The target is an HTH hxlR-type domain-containing protein from Paucilactobacillus nenjiangensis.

Target sequence: MTVRDISFGSKVGLSILSDKWYMLVLQFLTEESKPLMAVRNAIRGISTFNLLIILSKLESMKLLSSEDYEYQLTSDGVKAQALISQIEQFGNQEVASLSDDF

Starting minibinder sequence: MSELKELIKEFIKEAKSYKGMSVSEIAELFTALVDSYAKSEGKDLEDLINSDIVNLFEKIKEVLASDGKEEEFNEEFLDNVEEALN

A model of the two together, with the target as the first chain:
């Protein structure tokens, strides 16, 4: 058995999923369009500048699309959202295991 | 007007600390901010923003064009944009 570096696809996927702002934006959006200010108000603590950066990056990755500054998930974005839900479910199981001691 | 100006000032402050962003990218984000703000107020951009803000858009473009070759000096550009709010 040989330990290898992770694949390029894994590096790309992890870069998206390791940023909490990407995760929060992807979790809030749906296939129904949402205006920028609704997204900003739903994600506490994000600055408008950072939100605009994240929306631009997610659109360039084709995980969301925009029309008239309203934003919606693409089909790939829905897949990314489902992966995020699985990550949270896994993490919630670990938290429950750790909190059994107290 | 005053609330939009504060949103713009906060935008500029954060853009100054963000290295590696091109002037063109900042201009696109700035336009998105102002347009989205106007729509959230249920107004046409011109109705929400008076001639001072229109001049701000023109001034920002002029500052970008006048310095517009060096994408890594965002601090000087952003100071100029801040001054243009007055």
């Amino acid at each position: 058995m040989t330990v290898r570096d992770i694949s390029f696809g894994s590096k790309v996927g992890l870069s998206i999923l390791s940023d909490k702002w990407y995760m929060l934006v992807l979790q809030f959006l749906t296939e129904e369009s949402k205006p920028l200010m609704a997204v900003r108000n739903a994600i506490r603590g994000i600055s408008t500048f950072n939100l605009l950066i994240i929306l631009s990056k997610l659109e360039s990755m084709k995980l969301l699309s925009s029309e008239d500054y309203e934003y919606q998930l693409t089909s790939d974005g829905v897949k990314a959202q489902a992966l995020i839900s699985q990550i949270e479910q896994f993490g919630n199981q670990e938290v429950a295991s750790l909190s059994d001691d107290f | 007007m005053s609330e939009l100006k504060e949103l713009i000032k906060e935008f500029i402050k954060e853009a100054k600390s963000y290295k590696g962003m091109s002037v063109s990218e900042i201009a696109e984000l700035f336009t998105a901010l102002v347009d989205s703000y106007a729509k959230s107020e249920g107004k046409d951009l011109e109705d929400l923003i008076n001639s001072d803000i229109v001049n701000l858009f023109e001034k920002i473009k002029e500052v970008l064009a006048s310095d517009g070759k060096e994408e890594e000096f965002n601090e000087e550009f952003l100071d100029n944009v801040e001054e243009a709010l007055n």

Every structure and binding effect described here is a computational prediction, not a measurement.

What's the binding verdict on F11M, in the binder's first helix?

Result: Unfavorable, with weaker binding predicted. Binder Phe11 rests against target Phe49 and Leu52, and the methionine mutant cannot be docked reliably. A flexible chain probably fits this hydrophobic patch less well than a flat ring. The starting sequence remains the working design.

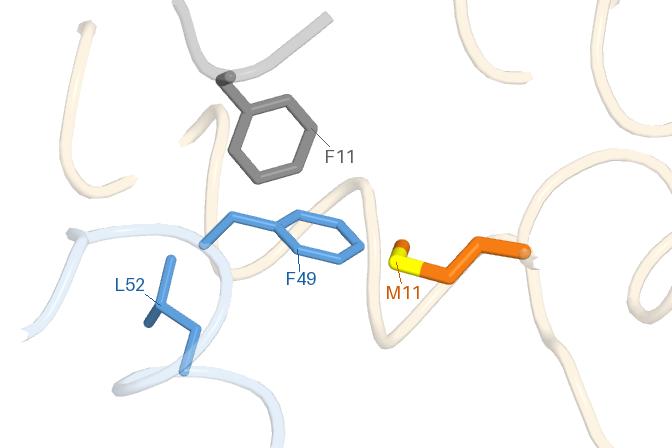
F11M overlaid on the earlier pose by target Phe49 and Leu52, with the old side chain gray, the new one orange and target residues blue. Here and below, any dashes link polar atoms that lie close in one sampled model; the text counts only contacts that most of the models share.

Is A15M, a turn along that helix, beneficial, detrimental or neutral?

Result: Detrimental in the prediction, so it is dropped. Binder Ala15 touches target Phe49, while the mutant's placement is uncertain. Methionine may be too long for the space beside the ring.

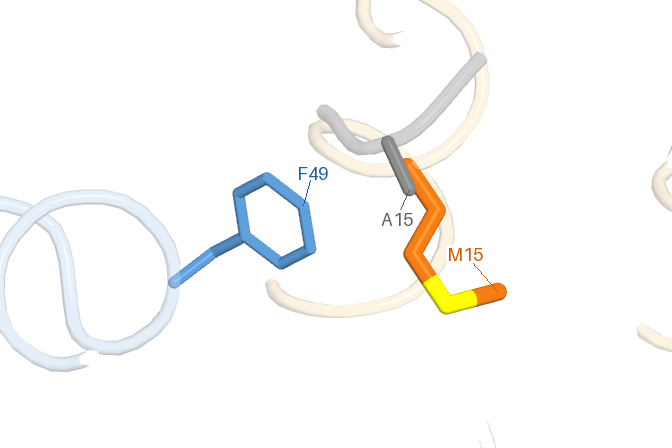
A15M beside target Phe49.

Do E14K, A15R, L29A and S36G together improve complementarity with the target?

Result: No, predicted binding worsens, and the working design stands. Binder Glu14 hydrogen-bonds to target Ser47 and, like Ala15, touches Phe49. On the binder's second helix, Leu29 meets target Leu52 and Ile53, and Ser36 meets target Leu36. The mutant has no dependable pose, and no single edit can be blamed.

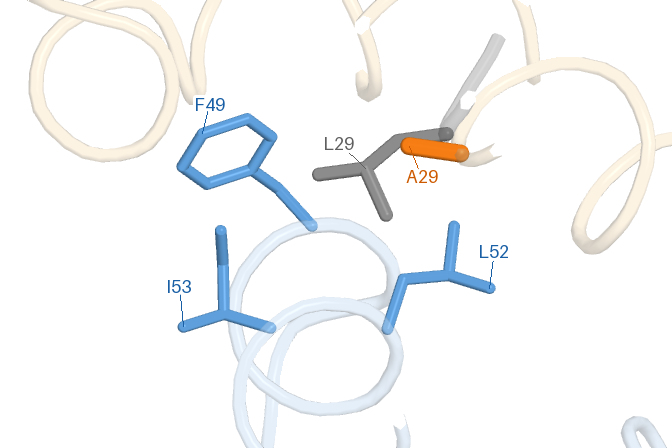
L29A overlaid on the earlier pose by target Phe49, Leu52 and Ile53.

Could L29I with Y37E, both in the second helix, weaken the interaction?

Result: Yes, it is predicted to, and neither edit is kept. The mutant's docking is uncertain. Isoleucine branches nearer the backbone than leucine, which may spoil the fit against target Leu52 and Ile53. Binder Tyr37 has no regular target contact, but replacing it could disturb the binder's own fold.

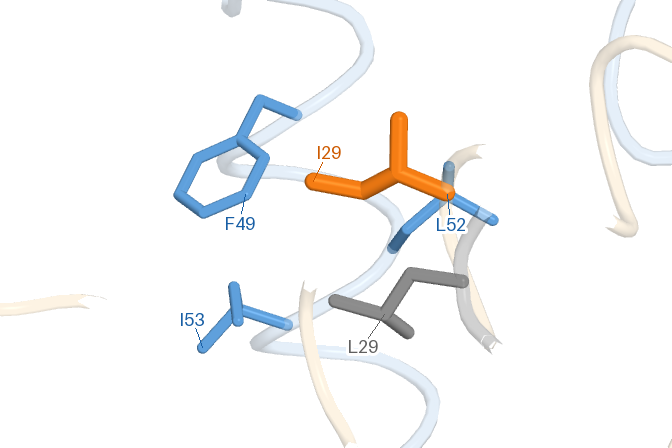
L29I overlaid on the earlier pose by target Phe49, Leu52 and Ile53.

Is the I26K mutant an improvement over the working design?

Result: Yes, a predicted improvement, and it becomes the working design. Neither side chain at this second-helix position consistently touches the target here, so contacts do not explain the gain.

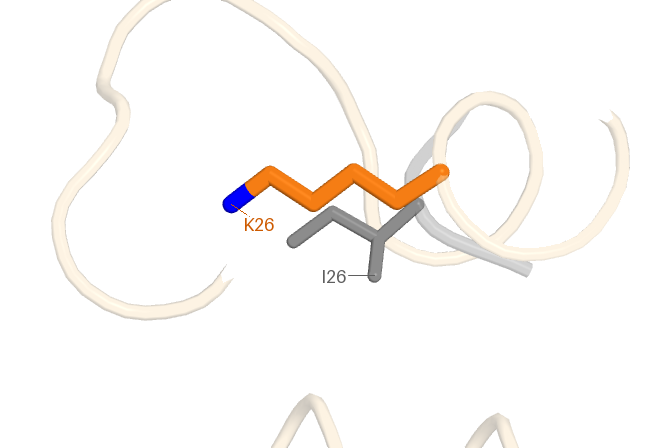
I26K, with no target residue close enough to draw.

What's the verdict on L7H, E14R, A15R and Y18L combined?

Result: Unfavorable, with far weaker binding predicted, so the set is discarded. Binder Leu7 lies against target Arg40, Glu14 bonds to target Ser47, and Ala15 and the loop residue Tyr18 flank target Phe49, with Tyr18 also reaching Ile53. No trustworthy pose emerges for the mutant. Two arginines and a lost aromatic ring plausibly disrupt the packing around Phe49.

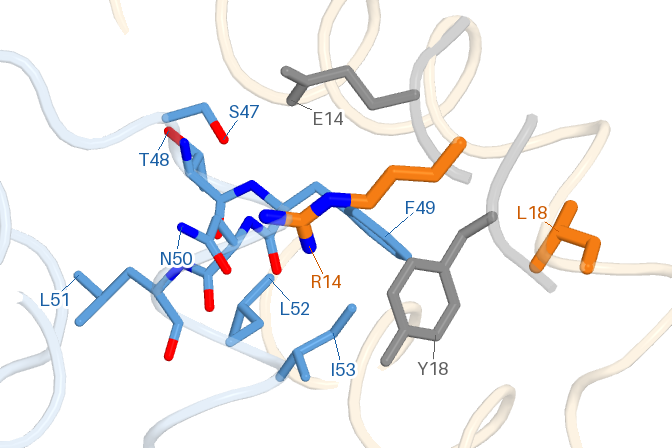
Y18L and E14R overlaid on the earlier pose near target Ser47, Phe49 and Ile53.

Which label fits E14D with D35K: beneficial, detrimental or neutral?

Result: Beneficial in the model, and both edits carry forward. The shorter binder Asp14 keeps the hydrogen bond to target Ser47 and the contact with Phe49, while Lys35, in the second helix, takes over against target Tyr69. Binder Glu10 gains a salt bridge to target Arg40 and hydrogen bonds to Thr48, including its backbone. These new bonds may explain the gain, though neither edit is tested alone.

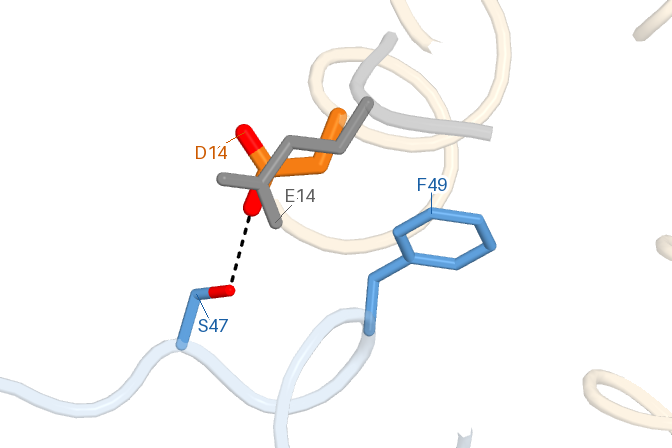
E14D beside target Ser47 and Phe49.

Do D14N, A32D, K35R and K39M improve the fit to the target?

Result: No, predicted binding worsens sharply, and none is kept. Binder Asn14 loses the hydrogen bond to target Ser47, and Met39 gives up Lys39's salt bridge to target Asp68 and contact with Glu70. Where binder Ala32 leans on target Tyr69, aspartate only grazes Tyr69 and Leu52. Binder Arg35 adds a hydrogen bond to Tyr69, apparently too little to compensate.

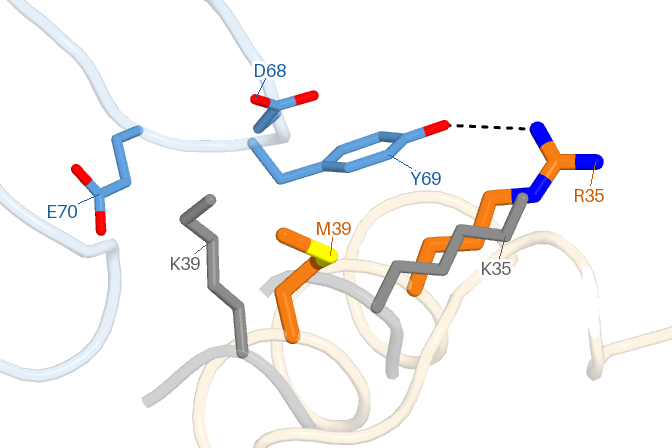
K39M and K35R beside target Asp68, Tyr69 and Glu70.

Could L7W with L45H weaken the interaction?

Result: Yes, weaker binding is expected, and both are dropped. Binder Trp7 retains leucine's contacts with target Met37 and Arg40 and adds Asn41, while His45, in the third helix, loses a faint touch on target Tyr69. Hydrogen bonds also vanish from binder Glu10 to target Thr48 and from binder Ser36 to the Tyr69 backbone. The bulky tryptophan may be nudging the binder out of position.

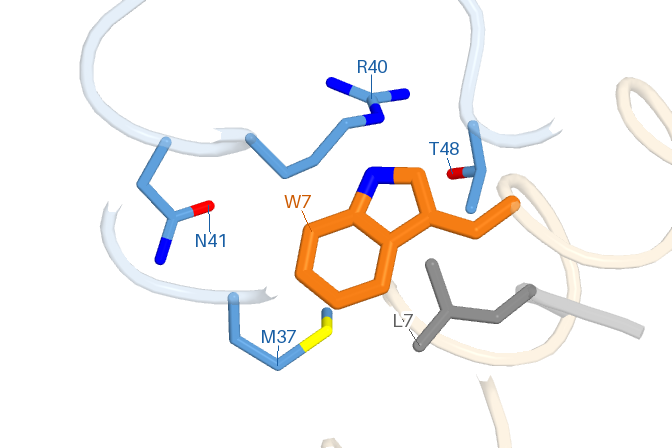
L7W among target Met37, Arg40, Asn41 and Thr48.

Does the mutant carrying A32V and S40E improve on the working design?

Result: Yes, binding is predicted to improve, and this becomes the working design. In the binder's second helix, Ser40 only brushes target Met37, whereas Glu40 lies against Pro35 and Met37 and hydrogen-bonds to the backbone of Leu36 and Met37. Those residues begin a target helix, where exposed amide groups suit a carboxylate. Binder position 32 trades target Tyr69 for Leu52, a natural partner for valine. Together these seem to outweigh the loss of binder Ser36's backbone bonds to target Leu36 and Tyr69, and of Lys39's packing against target Glu70.

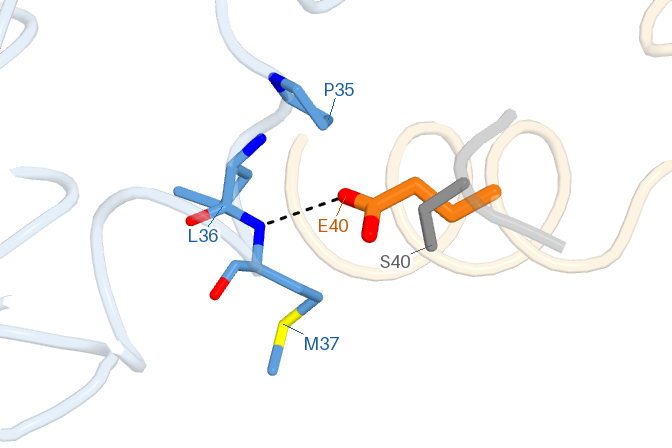
S40E beside target Pro35, Leu36 and Met37.

What's the binding verdict on K13S, in the first helix?

Result: Indifferent, with no real change predicted. Neither lysine nor serine engages the target from here, and the working design keeps Lys13.

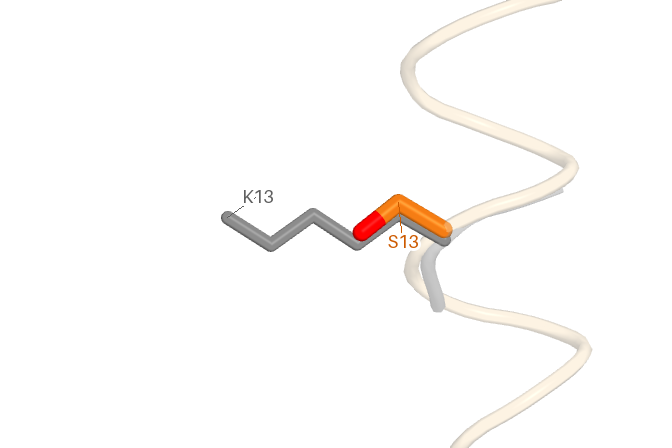
K13S, with no target residue near enough to show.

Is F11L with L29V beneficial, detrimental or neutral?

Result: Strongly detrimental in the prediction, so both are rejected. Binder Phe11 and Leu29 each press against target Phe49 and Leu52, and the mutant cannot be placed with confidence. Shrinking both probably hollows out the hydrophobic center of the interface.

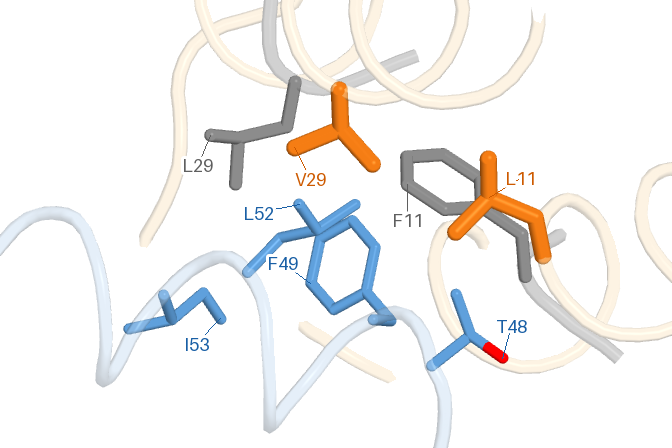
L29V and F11L near target Thr48, Phe49, Leu52 and Ile53.

Do L7R, A15P, S36Q and K39E improve complementarity?

Result: No, computed binding is much worse and the pose uncertain, so the working design stands. Binder Leu7 contacts target Met37 and Arg40, Ala15 contacts target Phe49, Ser36 contacts target Leu36, and Lys39 forms salt bridges with target Asp68 and Glu70. The edits at 7 and 39 would bring like charges together, and proline may break the first helix, but their effects cannot be separated.

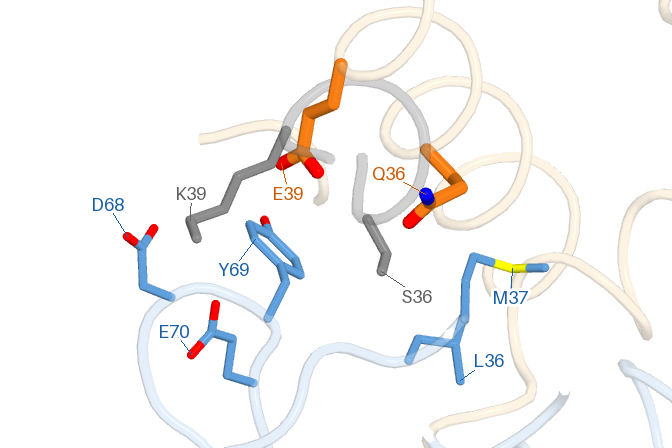
K39E and S36Q overlaid on the earlier pose near target Leu36, Met37, Asp68, Tyr69 and Glu70.

Could K13S, E28K, K59V and N80I together weaken the interaction?

Result: Unlikely; they are predicted to strengthen it, and all four join the working design. Spread over four binder helices, none of these positions makes lasting target contact before or after. Binder Leu7 even loses its contact with target Arg40, and Leu29 its contact with target Phe49, so the interface offers no explanation. K13S alone is about neutral, suggesting that the other edits or the combination matter.

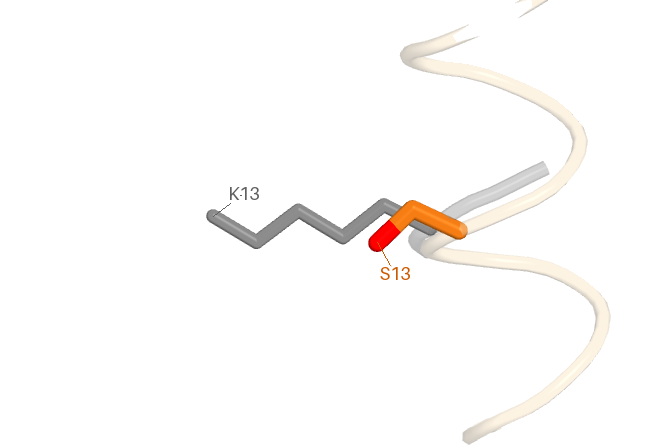
K13S, with no target residue within drawing range.

Is the A15S mutant an improvement over the working design?

Result: No, it is a predicted step backward, and alanine stays. Binder Ser15 still touches target Phe49, but a hydroxyl probably suits the ring less than a plain methyl does. With methionine also faring worse, this position seems to need something both small and nonpolar.

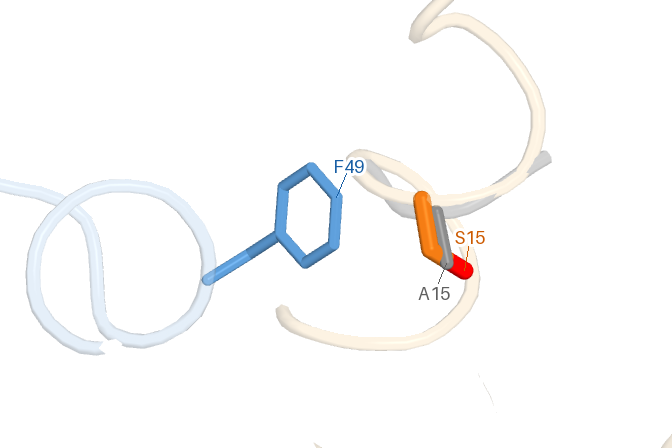
A15S beside target Phe49.

What's the binding verdict on L7F?

Result: Unfavorable, with weaker binding predicted, so leucine stays. Binder Leu7 only skims target Met37, Arg40 and Thr48. Phenylalanine sits more firmly against Met37 and Arg40, but the binder's loop residue Met21 loses contact with target Phe49. As with tryptophan, extra bulk here may cost contacts elsewhere.

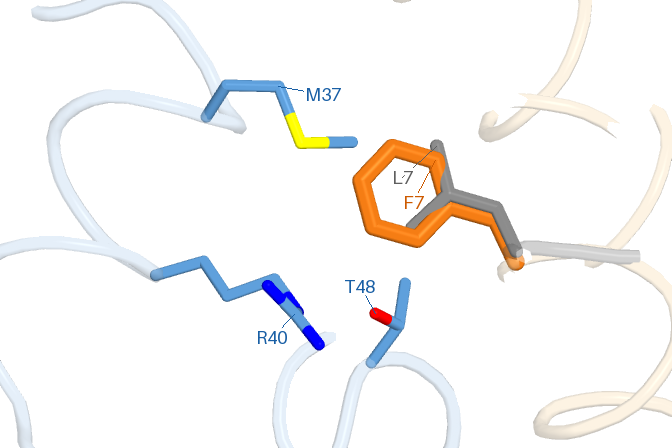
L7F near target Met37, Arg40 and Thr48.

The best design overall carries K13S, E14D, I26K, E28K, A32V, D35K, S40E, K59V and N80I. Its modelled interface is confident, and it is predicted to bind far better than the start.

Final sequence: MSELKELIKEFISDAKSYKGMSVSEKAKLFTVLVKSYAKEEGKDLEDLINSDIVNLFEVIKEVLASDGKEEEFNEEFLDIVEEALN

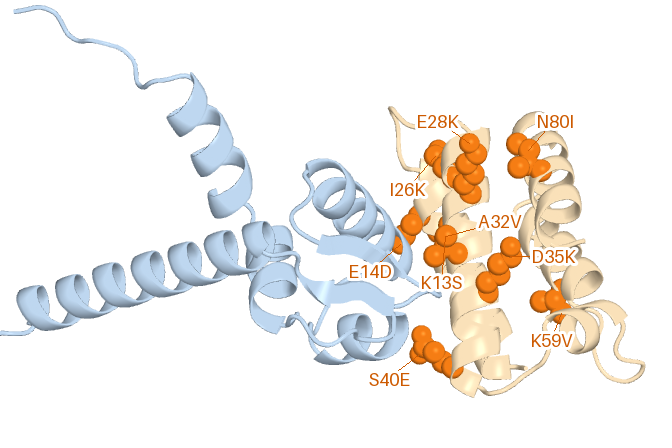
The final complex, with the target pale blue, the binder pale orange and side chains that differ from the start as orange spheres.

The predictions favor a close hydrophobic fit around target Phe49, Leu52 and Ile53. The binder supplies it with aromatic Phe11 and Tyr18, small nonpolar Ala15, and Met21, Leu29 and Val32. In the final model, binder Lys26 also reaches Phe49, while Leu33, Lys35 and Ser36 rest on target Thr48, Tyr69 and Leu36 respectively.

Around that center, the predictions favor acidic binder residues at 10 for target Arg40 and Thr48, at 14 for Ser47, and at 40 for the backbone of Leu36 and Met37, plus a positive residue at 39 for Asp68 and Glu70. They disfavor replacing binder Phe11 or Ala15 and putting an aromatic ring at 7. On the evidence of combined edits only, they also argue against altering Leu29 or removing or reversing the charges at 14 and 39.